Side-chain changes in a minibinder against a DUF177 protein

The target is a DUF177 domain-containing protein from Desulfomicrobiaceae, possibly a single domain of it.

Target sequence: MTEHWIALTDLPAHGREFSFADQEIWQETWRSFGMDFAAHTPLEAVFTVTPQKDGFLIRGRLRGAVRAICDRCAEEAVLTIDHAFDEFEAIADIHEDDGEESHLRPLDAGFALDAAGMLWEQFVLALPAQVLCSDSCQGLCPMCGVNKNHESCQCSKETPLARALAARGFSTPK

Starting binder sequence: NKALEKWRKFLPRIGKKLRRRGAPDWEIEKILNRFLWRAFPREDVSPSEIAEIIEEFHEKNPRYKYYRRERRQ

This is the structural model for those sequences.
């Protein structure tokens, strides 16, 4: 299990800044979720945790780049991550009745934050709807499988009906 | 499938966060489907297995619960 806990004891009223740059945790997490990502530039976060009466305010930014598989042509894509987040972790949510909702854990004196888990959520929220190698990606031909970014094919020129008629001798034989 | 079980436990966190922000059901379903289909090629996981995970989320986290709470605040 990939974890990185930060103690939230003795926080000043205006908050304290934290950073997260552990690239091995990212790699282990991607693998465990079945995602074939690799770092292109290091993924790093800087965030401030500010105490409130009933929880903690977490504000920051996740930056870096990952290599991924293009959704249309299956070649490599580079995704730039530059994601701002502003989250609240309520102390009341520490209860585990309806699942693992809270990134807080009680300590003998105060609380700890699961930074790896919180940042994993932010990474997933930062992913685009489609991972594309370029905005103009043509994808693969559904008939023959060629990568239309590099080649063209003749599949659209021959309809199934025309092919069936030719097979039955309805074309113009010579 | 250990990766599918990790996603099954994780996606409710994302779905609940989106609900608290007022996202409609169709937007949440789009986002959850995107992550599941990205993590699993179609030959590894069936459409019905994906649909079950989405349905389970909606059953456990009905929109009216979060909509009422938001309006009272």
């Amino acid at each position: 299990m990939t974890e990185h806990w930060i103690a939230l004891t003795d926080l000043p009223a205006h908050g304290r800044e934290f950073s997260f740059a552990d690239q091995e945790i990212w790699q282990e997490t991607w693998r465990s979720f079945g995602m074939d990502f690799a770092a292109h530039t290091p993924l790093e976060a800087v965030f401030t945790v500010t105490p409130q009466k009933d929880g903690f305010l977490i504000r920051g930014r996740l930056r870096g780049a990952v290599r991924a598989i293009c959704d249309r042509c299956a070649e490599e894509a580079v995704l730039t991550i530059d994601h701002a987040f502003d989250e609240f972790e309520a102390i009341a949510d520490i209860h585990e009745d309806d699942g693992e909702e809270s990134h807080l854990r009680p300590l003998d004196a105060g609380f700890a934050l699961d930074a790896a888990g919180m940042l994993w959520e932010q990474f997933v929220l930062a992913l685009p709807a489609q991972v594309l190698c370029s905005d103009s990606c043509q994808g693969l031909c559904p008939m023959c499988g060629v990568n239309k970014n590099h080649e063209s094919c003749q599949c659209s020129k021959e309809t199934p009906l025309a092919r069936a008629l030719a097979a039955r001798g309805f074309s113009t034989p010579k | 499938n250990k990766a599918l079980e990790k996603w099954r436990k994780f996606l409710p966190r994302i779905g609940k966060k989106l609900r608290r922000r007022g996202a409609p059901d169709w937007e949440i379903e789009k986002i959850l489907n995107r992550f599941l289909w990205r993590a699993f090629p179609r030959e590894d996981v069936s459409p019905s297995e994906i649909a079950e995970i989405i349905e389970e989320f909606h059953e456990k986290n009905p929109r009216y619960k979060y909509y009422r709470r938001e309006r009272r605040q």

All structures and outcomes described here are predictions from a structural model, plausible but untested by experiment.

The first mutant changes the binder's Trp7 to Val and Arg38 to Ile. Trp7, in helix 1, lies against target Phe33 and Met35 and hydrogen-bonds to the Phe33 backbone. Arg38, in helix 2, touches target Met35 and Val131, bonds to the Ile69 backbone and forms a salt bridge with Asp71. This variant should bind less tightly than the starting baseline. Val7 keeps only Phe33, Ile38 rests on target Gly34 and Met35, and the binder shifts. Neither new side chain can hydrogen-bond, which probably loosens the anchoring.

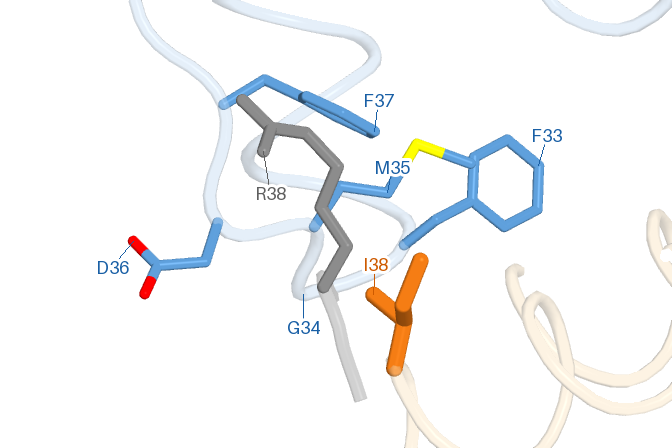
Arg38 to Ile near target Phe33, Gly34 and Met35, with the old binder overlaid on the new pose, the old side chain gray, the new orange and target residues blue. Each close-up shows one of several predicted models, with close polar atoms joined by dashes; the discussion ignores those that don't recur across predictions.

The next mutant changes Arg13 to Leu, Arg21 to Phe and Arg34 to Lys. Arg13 bonds to target Glu100, His103 and Glu121, Arg21 pairs with Glu87, and Arg34 touches Ala129. Predicted binding is down. Leu13 merely rests against target Glu100 and Glu101, while Phe21 and Lys34 make glancing contacts. Removing two positive charges from an acidic surface is the likely cost.

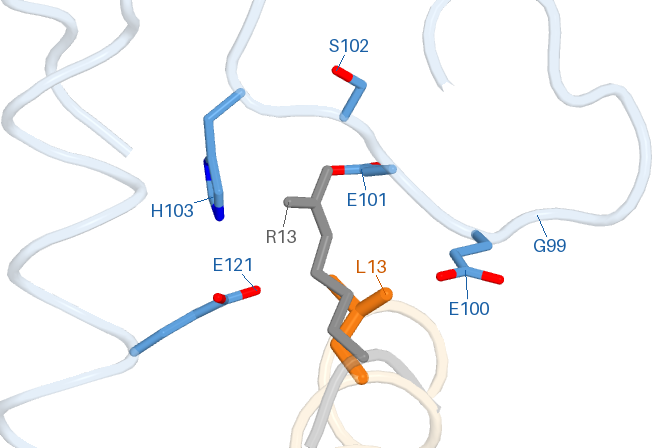
Arg13 to Leu near target Glu100, Glu101, His103 and Glu121.

Phe10 to Met is then paired with Arg34 to Ala. Phe10 sits among target Phe33, Trp120, Glu121 and Val124, and Arg34 meets Ala129. Bearing these changes, the binder is predicted to bind more strongly, and it becomes the baseline. Both positions keep their partners, while binder Trp7 gains target Val124 and binder Lys17 and Leu18 gain Leu125. Less bulky side chains may let the helices settle closer.

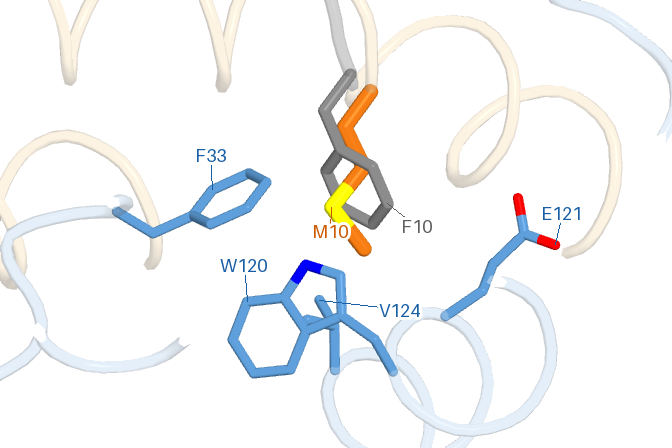
Phe10 to Met among target Phe33, Trp120, Glu121 and Val124.

Another mutant changes Lys6 to Met, Ala23 to Val and Ala34 to Ser. Lys6 hydrogen-bonds to target Ser32 and lies on Phe33, Ala23 is in a loop with no stable target contact, and Ala34 touches Ala129. In the model, this set underperforms the baseline. Met6 reaches target Met1 but loses the hydrogen bond, and Ser34 only grazes Ala129. Either loss could contribute.

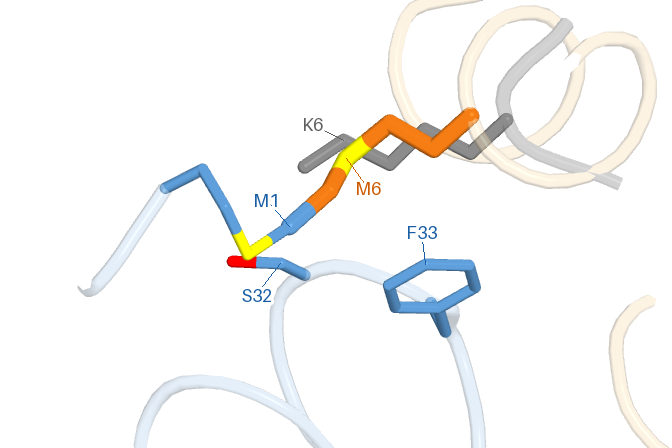
Lys6 to Met near target Met1, Ser32 and Phe33.

Arg38 to Ala comes with Ala39 to Lys. Arg38 engages target Ile69, Asp71 and Val131, whereas Ala39 brushes Phe33, Gly34 and Met35. The variant should bind less tightly than the baseline. Lys39 lies against target Met35, but Ala38 scarcely reaches Asp71, and the added lysine apparently cannot stand in for the lost salt bridge.

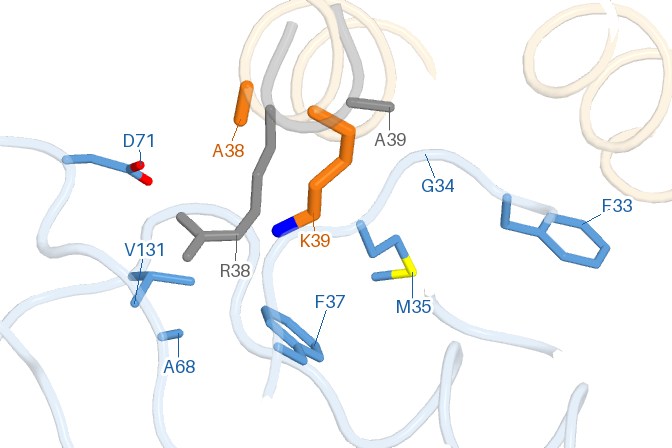
Arg38 to Ala and Ala39 to Lys near target Met35, Asp71 and Val131.

The following mutant changes Lys9 to Arg and Met10 to Ile. Lys9 has no lasting partner, and Met10 touches target Phe33, Trp120, Glu121 and Val124. Predicted binding is about flat, so the baseline stays. Arg9 skims target Glu101, and Ile10 retains only Phe33 and Trp120, suggesting that position 10 need not fill the whole site.

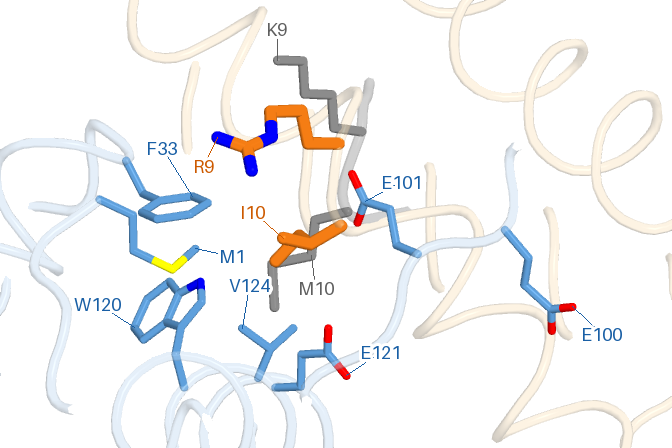
Met10 to Ile and Lys9 to Arg near target Phe33, Glu101 and Trp120.

Met10 to Thr is combined with Phe35 to His and Phe57 to Val. Met10 has the partners just described, Phe35 lies on target Val124 and Leu127, and Phe57, in helix 3, makes no stable target contact. With these changes the binder is expected to bind more strongly, and all three are carried forward. Thr10 touches its surroundings only lightly, His35 keeps both partners, Val57 still has none, and binder Trp7 gains target Trp120. A small residue at position 10 may make room for the tryptophan, although no change is tested alone.

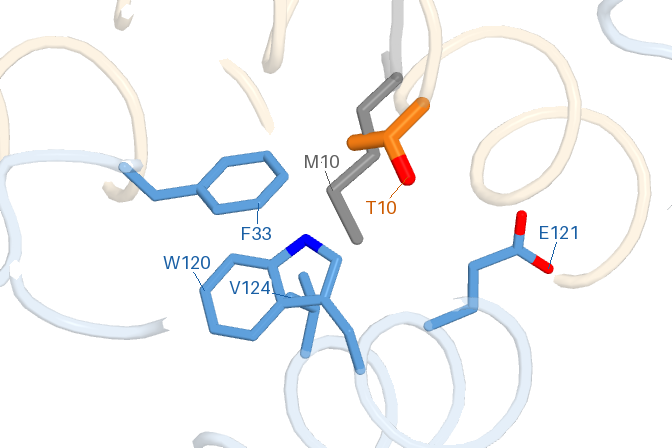
Met10 to Thr near target Phe33, Trp120, Glu121 and Val124.

The next set is Lys6 to Arg, Pro12 to Phe and Tyr64 to Val. Lys6 rests on target Ser32 and Phe33, and the other two have no steady partners. The prediction places this mutant far below the baseline. Arg6 bonds to the target Ser32 backbone and Phe12 meets Glu101, but the binder moves, and its Arg13 loses bonds to target Glu89 and His103. Replacing a proline within helix 1 may reshape that helix, though the cause is not isolated.

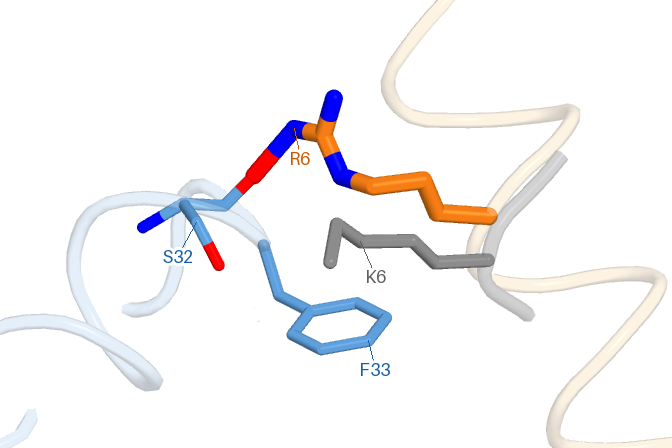
Lys6 to Arg beside target Ser32 and Phe33.

Ala3 to Gly is paired with Lys60 to Leu. Ala3 sits against target Phe33, and Lys60 just reaches Asp98. This variant should bind less tightly than the baseline. Gly3 loses Phe33 and only brushes target Ser32, while Leu60 remains marginal. Glycine removes a methyl group and tends to destabilize helices, either of which could matter.

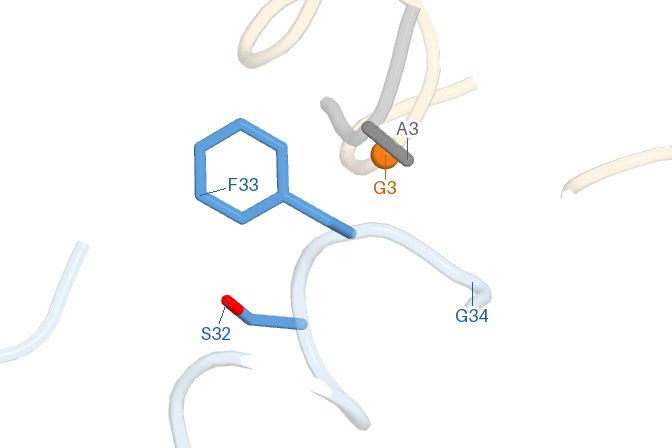
Ala3 to Gly near target Ser32, Phe33 and Gly34.

A further mutant changes Ile14 to Leu, His35 to Tyr and Arg38 to Gln. Ile14 contacts target Glu121, Val124 and Leu125, His35 contacts Val124 and Leu127, and Arg38 now bonds to Asp71 and the Ala129 backbone. Predicted binding is sharply down. Leu14 keeps its partners, and Tyr35 trades target Leu127 for a bond to the Val124 backbone. Neutral Gln38 loses both of the arginine's bonds, and binder Lys17 loses its salt bridge to target Glu121. The missing charge pairs probably outweigh the new bond.

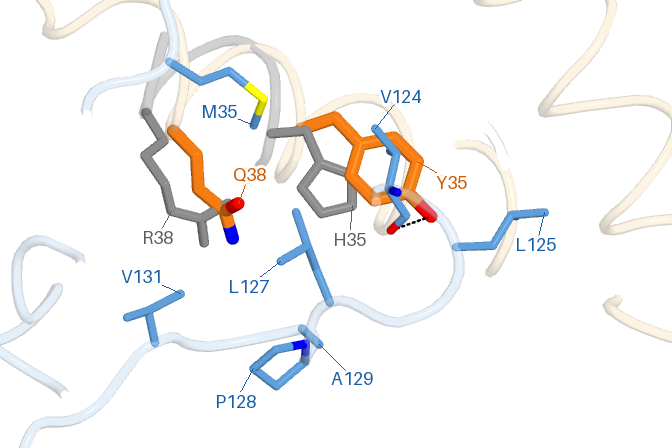
Arg38 to Gln and His35 to Tyr near target Met35, Val124, Leu127 and Val131.

Lys6 to Leu is next joined by Arg38 to Ile. Lys6 lies on target Ser32 and Phe33, and Arg38 engages Asp71, Ala129 and Val131. So changed, the binder is predicted to bind much less strongly. Leu6 keeps the same neighbors, and Ile38 nestles against target Met35, Phe37 and Val131. Hydrophobic contact seems a poor substitute for the salt bridge to Asp71.

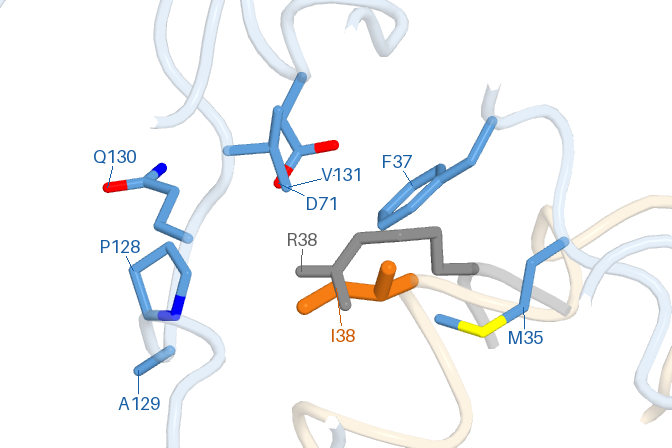
Arg38 to Ile near target Met35, Phe37, Asp71 and Val131.

Another mutant combines Lys6 to Leu, Lys9 to Met and Ile14 to Leu. Lys6 touches target Ser32 and Phe33, Lys9 has no stable partner, and Ile14 meets Glu121, Val124 and Leu125. This set underperforms the baseline in the model. All three positions keep their contact patterns, but binder Lys17 again parts from target Glu121, as it did with Leu14 before. Leucine's shape may disturb that pair, and losing two lysines may weaken attraction to the acidic target.

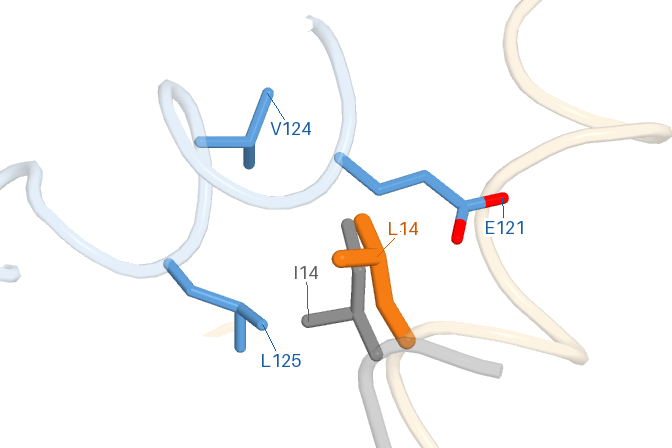
Ile14 to Leu beside target Glu121, Val124 and Leu125.

Lys6 to Tyr comes with Leu18 to Phe. Lys6 rests on target Ser32 and Phe33, and Leu18 on Leu125. The variant should bind far less tightly than the baseline. Tyr6 keeps both neighbors and bonds to the target Met1 backbone, while Phe18 still touches Leu125. These contacts do not explain the drop.

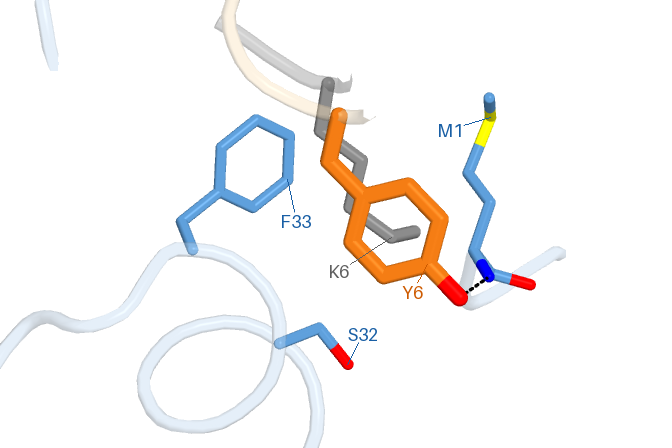
Lys6 to Tyr near target Met1, Ser32 and Phe33.

The following mutant changes Lys6 to Arg, Pro47 to Glu and Tyr67 to Arg. Lys6 again starts on target Ser32 and Phe33, and the others, in helices 3 and 4, have no steady target contact. Predicted binding is up, and this becomes the baseline. Arg6 keeps its charge and both neighbors and adds a bond to the Ser32 backbone, while binder Arg21 gains target Leu125. Glu47 and Arg67 still have no partners but could act through the fold. Because Arg6 also appeared in a much poorer mutant, its value seems to depend on the accompanying changes.

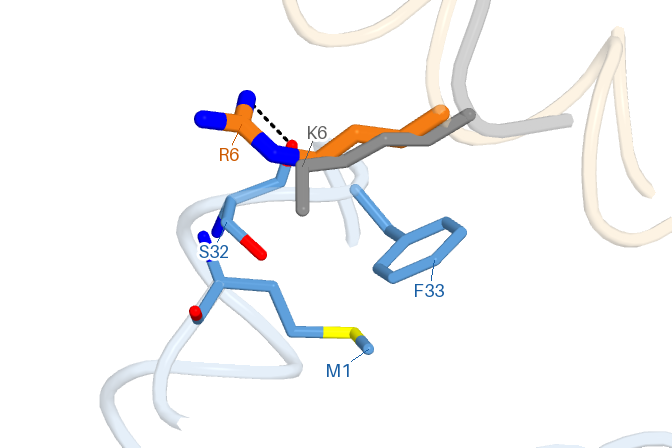
Lys6 to Arg near target Met1, Ser32 and Phe33.

Ile14 to Val is paired with Arg21 to Lys. Ile14 now touches target Glu121 and Val124, and Arg21 touches Leu125. Bearing these changes, the binder has roughly unchanged predicted strength, and the baseline stays. Val14 keeps both partners and adds target Leu125, while Lys21 only grazes His83. Preserving the branching at position 14 and the charge at 21 may explain the tolerance.

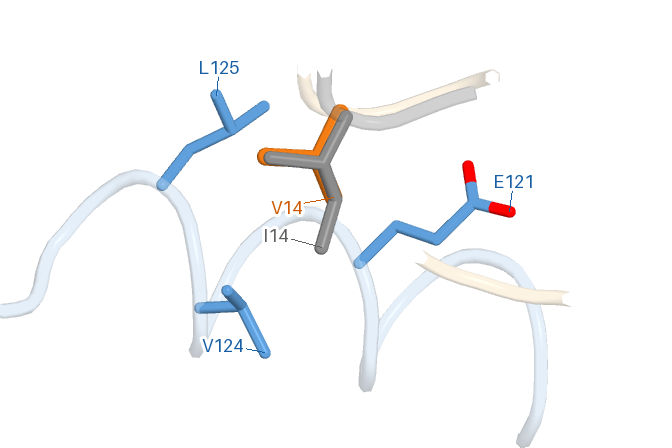
Ile14 to Val beside target Glu121, Val124 and Leu125.

The next changes are Arg6 to Ala, Leu18 to Lys and Phe40 to Val. Arg6 bonds to target Ser32 and covers Phe33, Leu18 touches Leu125, and Phe40, in a loop, has no stable target contact. The prediction puts this set far behind the baseline. Ala6 retains only Phe33, Lys18 brings a charge against hydrophobic Leu125, and binder Lys16 loses its salt bridge to target Glu100. Each may contribute, as may any disturbance of the fold by Val40.

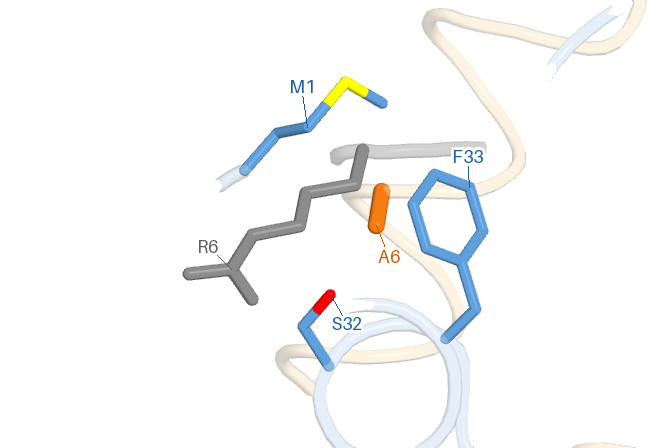
Arg6 to Ala near target Met1, Ser32 and Phe33.

The best design overall carries Arg6, Thr10, Ala34, His35, Glu47, Val57 and Arg67. It is predicted to bind far better than the starting design, with a confidently modelled interface.

Final binder sequence: NKALERWRKTLPRIGKKLRRRGAPDWEIEKILNAHLWRAFPREDVSESEIAEIIEEVHEKNPRYKYRRRERRQ

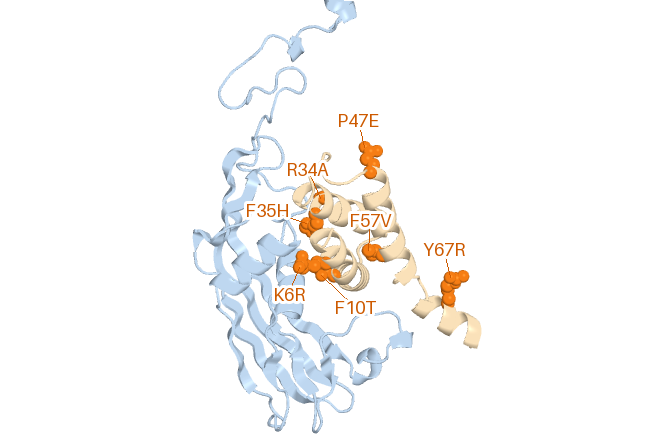
The final complex, with the target pale blue, the binder pale orange and side chains that differ from the start as orange spheres.

For this target, the predictions favor hydrophobic contact from helices 1 and 2, flanked by positive charges. Binder Trp7 covers target Phe33, Met35, Trp120 and Val124, with Ala3 also on Phe33 and a small residue suiting position 10. Ile or Val at 14, Leu18 and His35 serve the target's Val124, Leu125 and Leu127 patch, and Ala34 suffices against Ala129. Binder Arg13 and Lys16 face the acidic surface around target Glu100, Arg38 pairs with Asp71, and position 6 prefers Arg or Lys beside Ser32 and Phe33.

Although changes always come in groups, the predictions argue most consistently against replacing Arg38 or making position 6 neutral. With less evidence, they disfavor Gly at 3, Leu at 14, and replacing Trp7, Pro12, Arg13 or Leu18.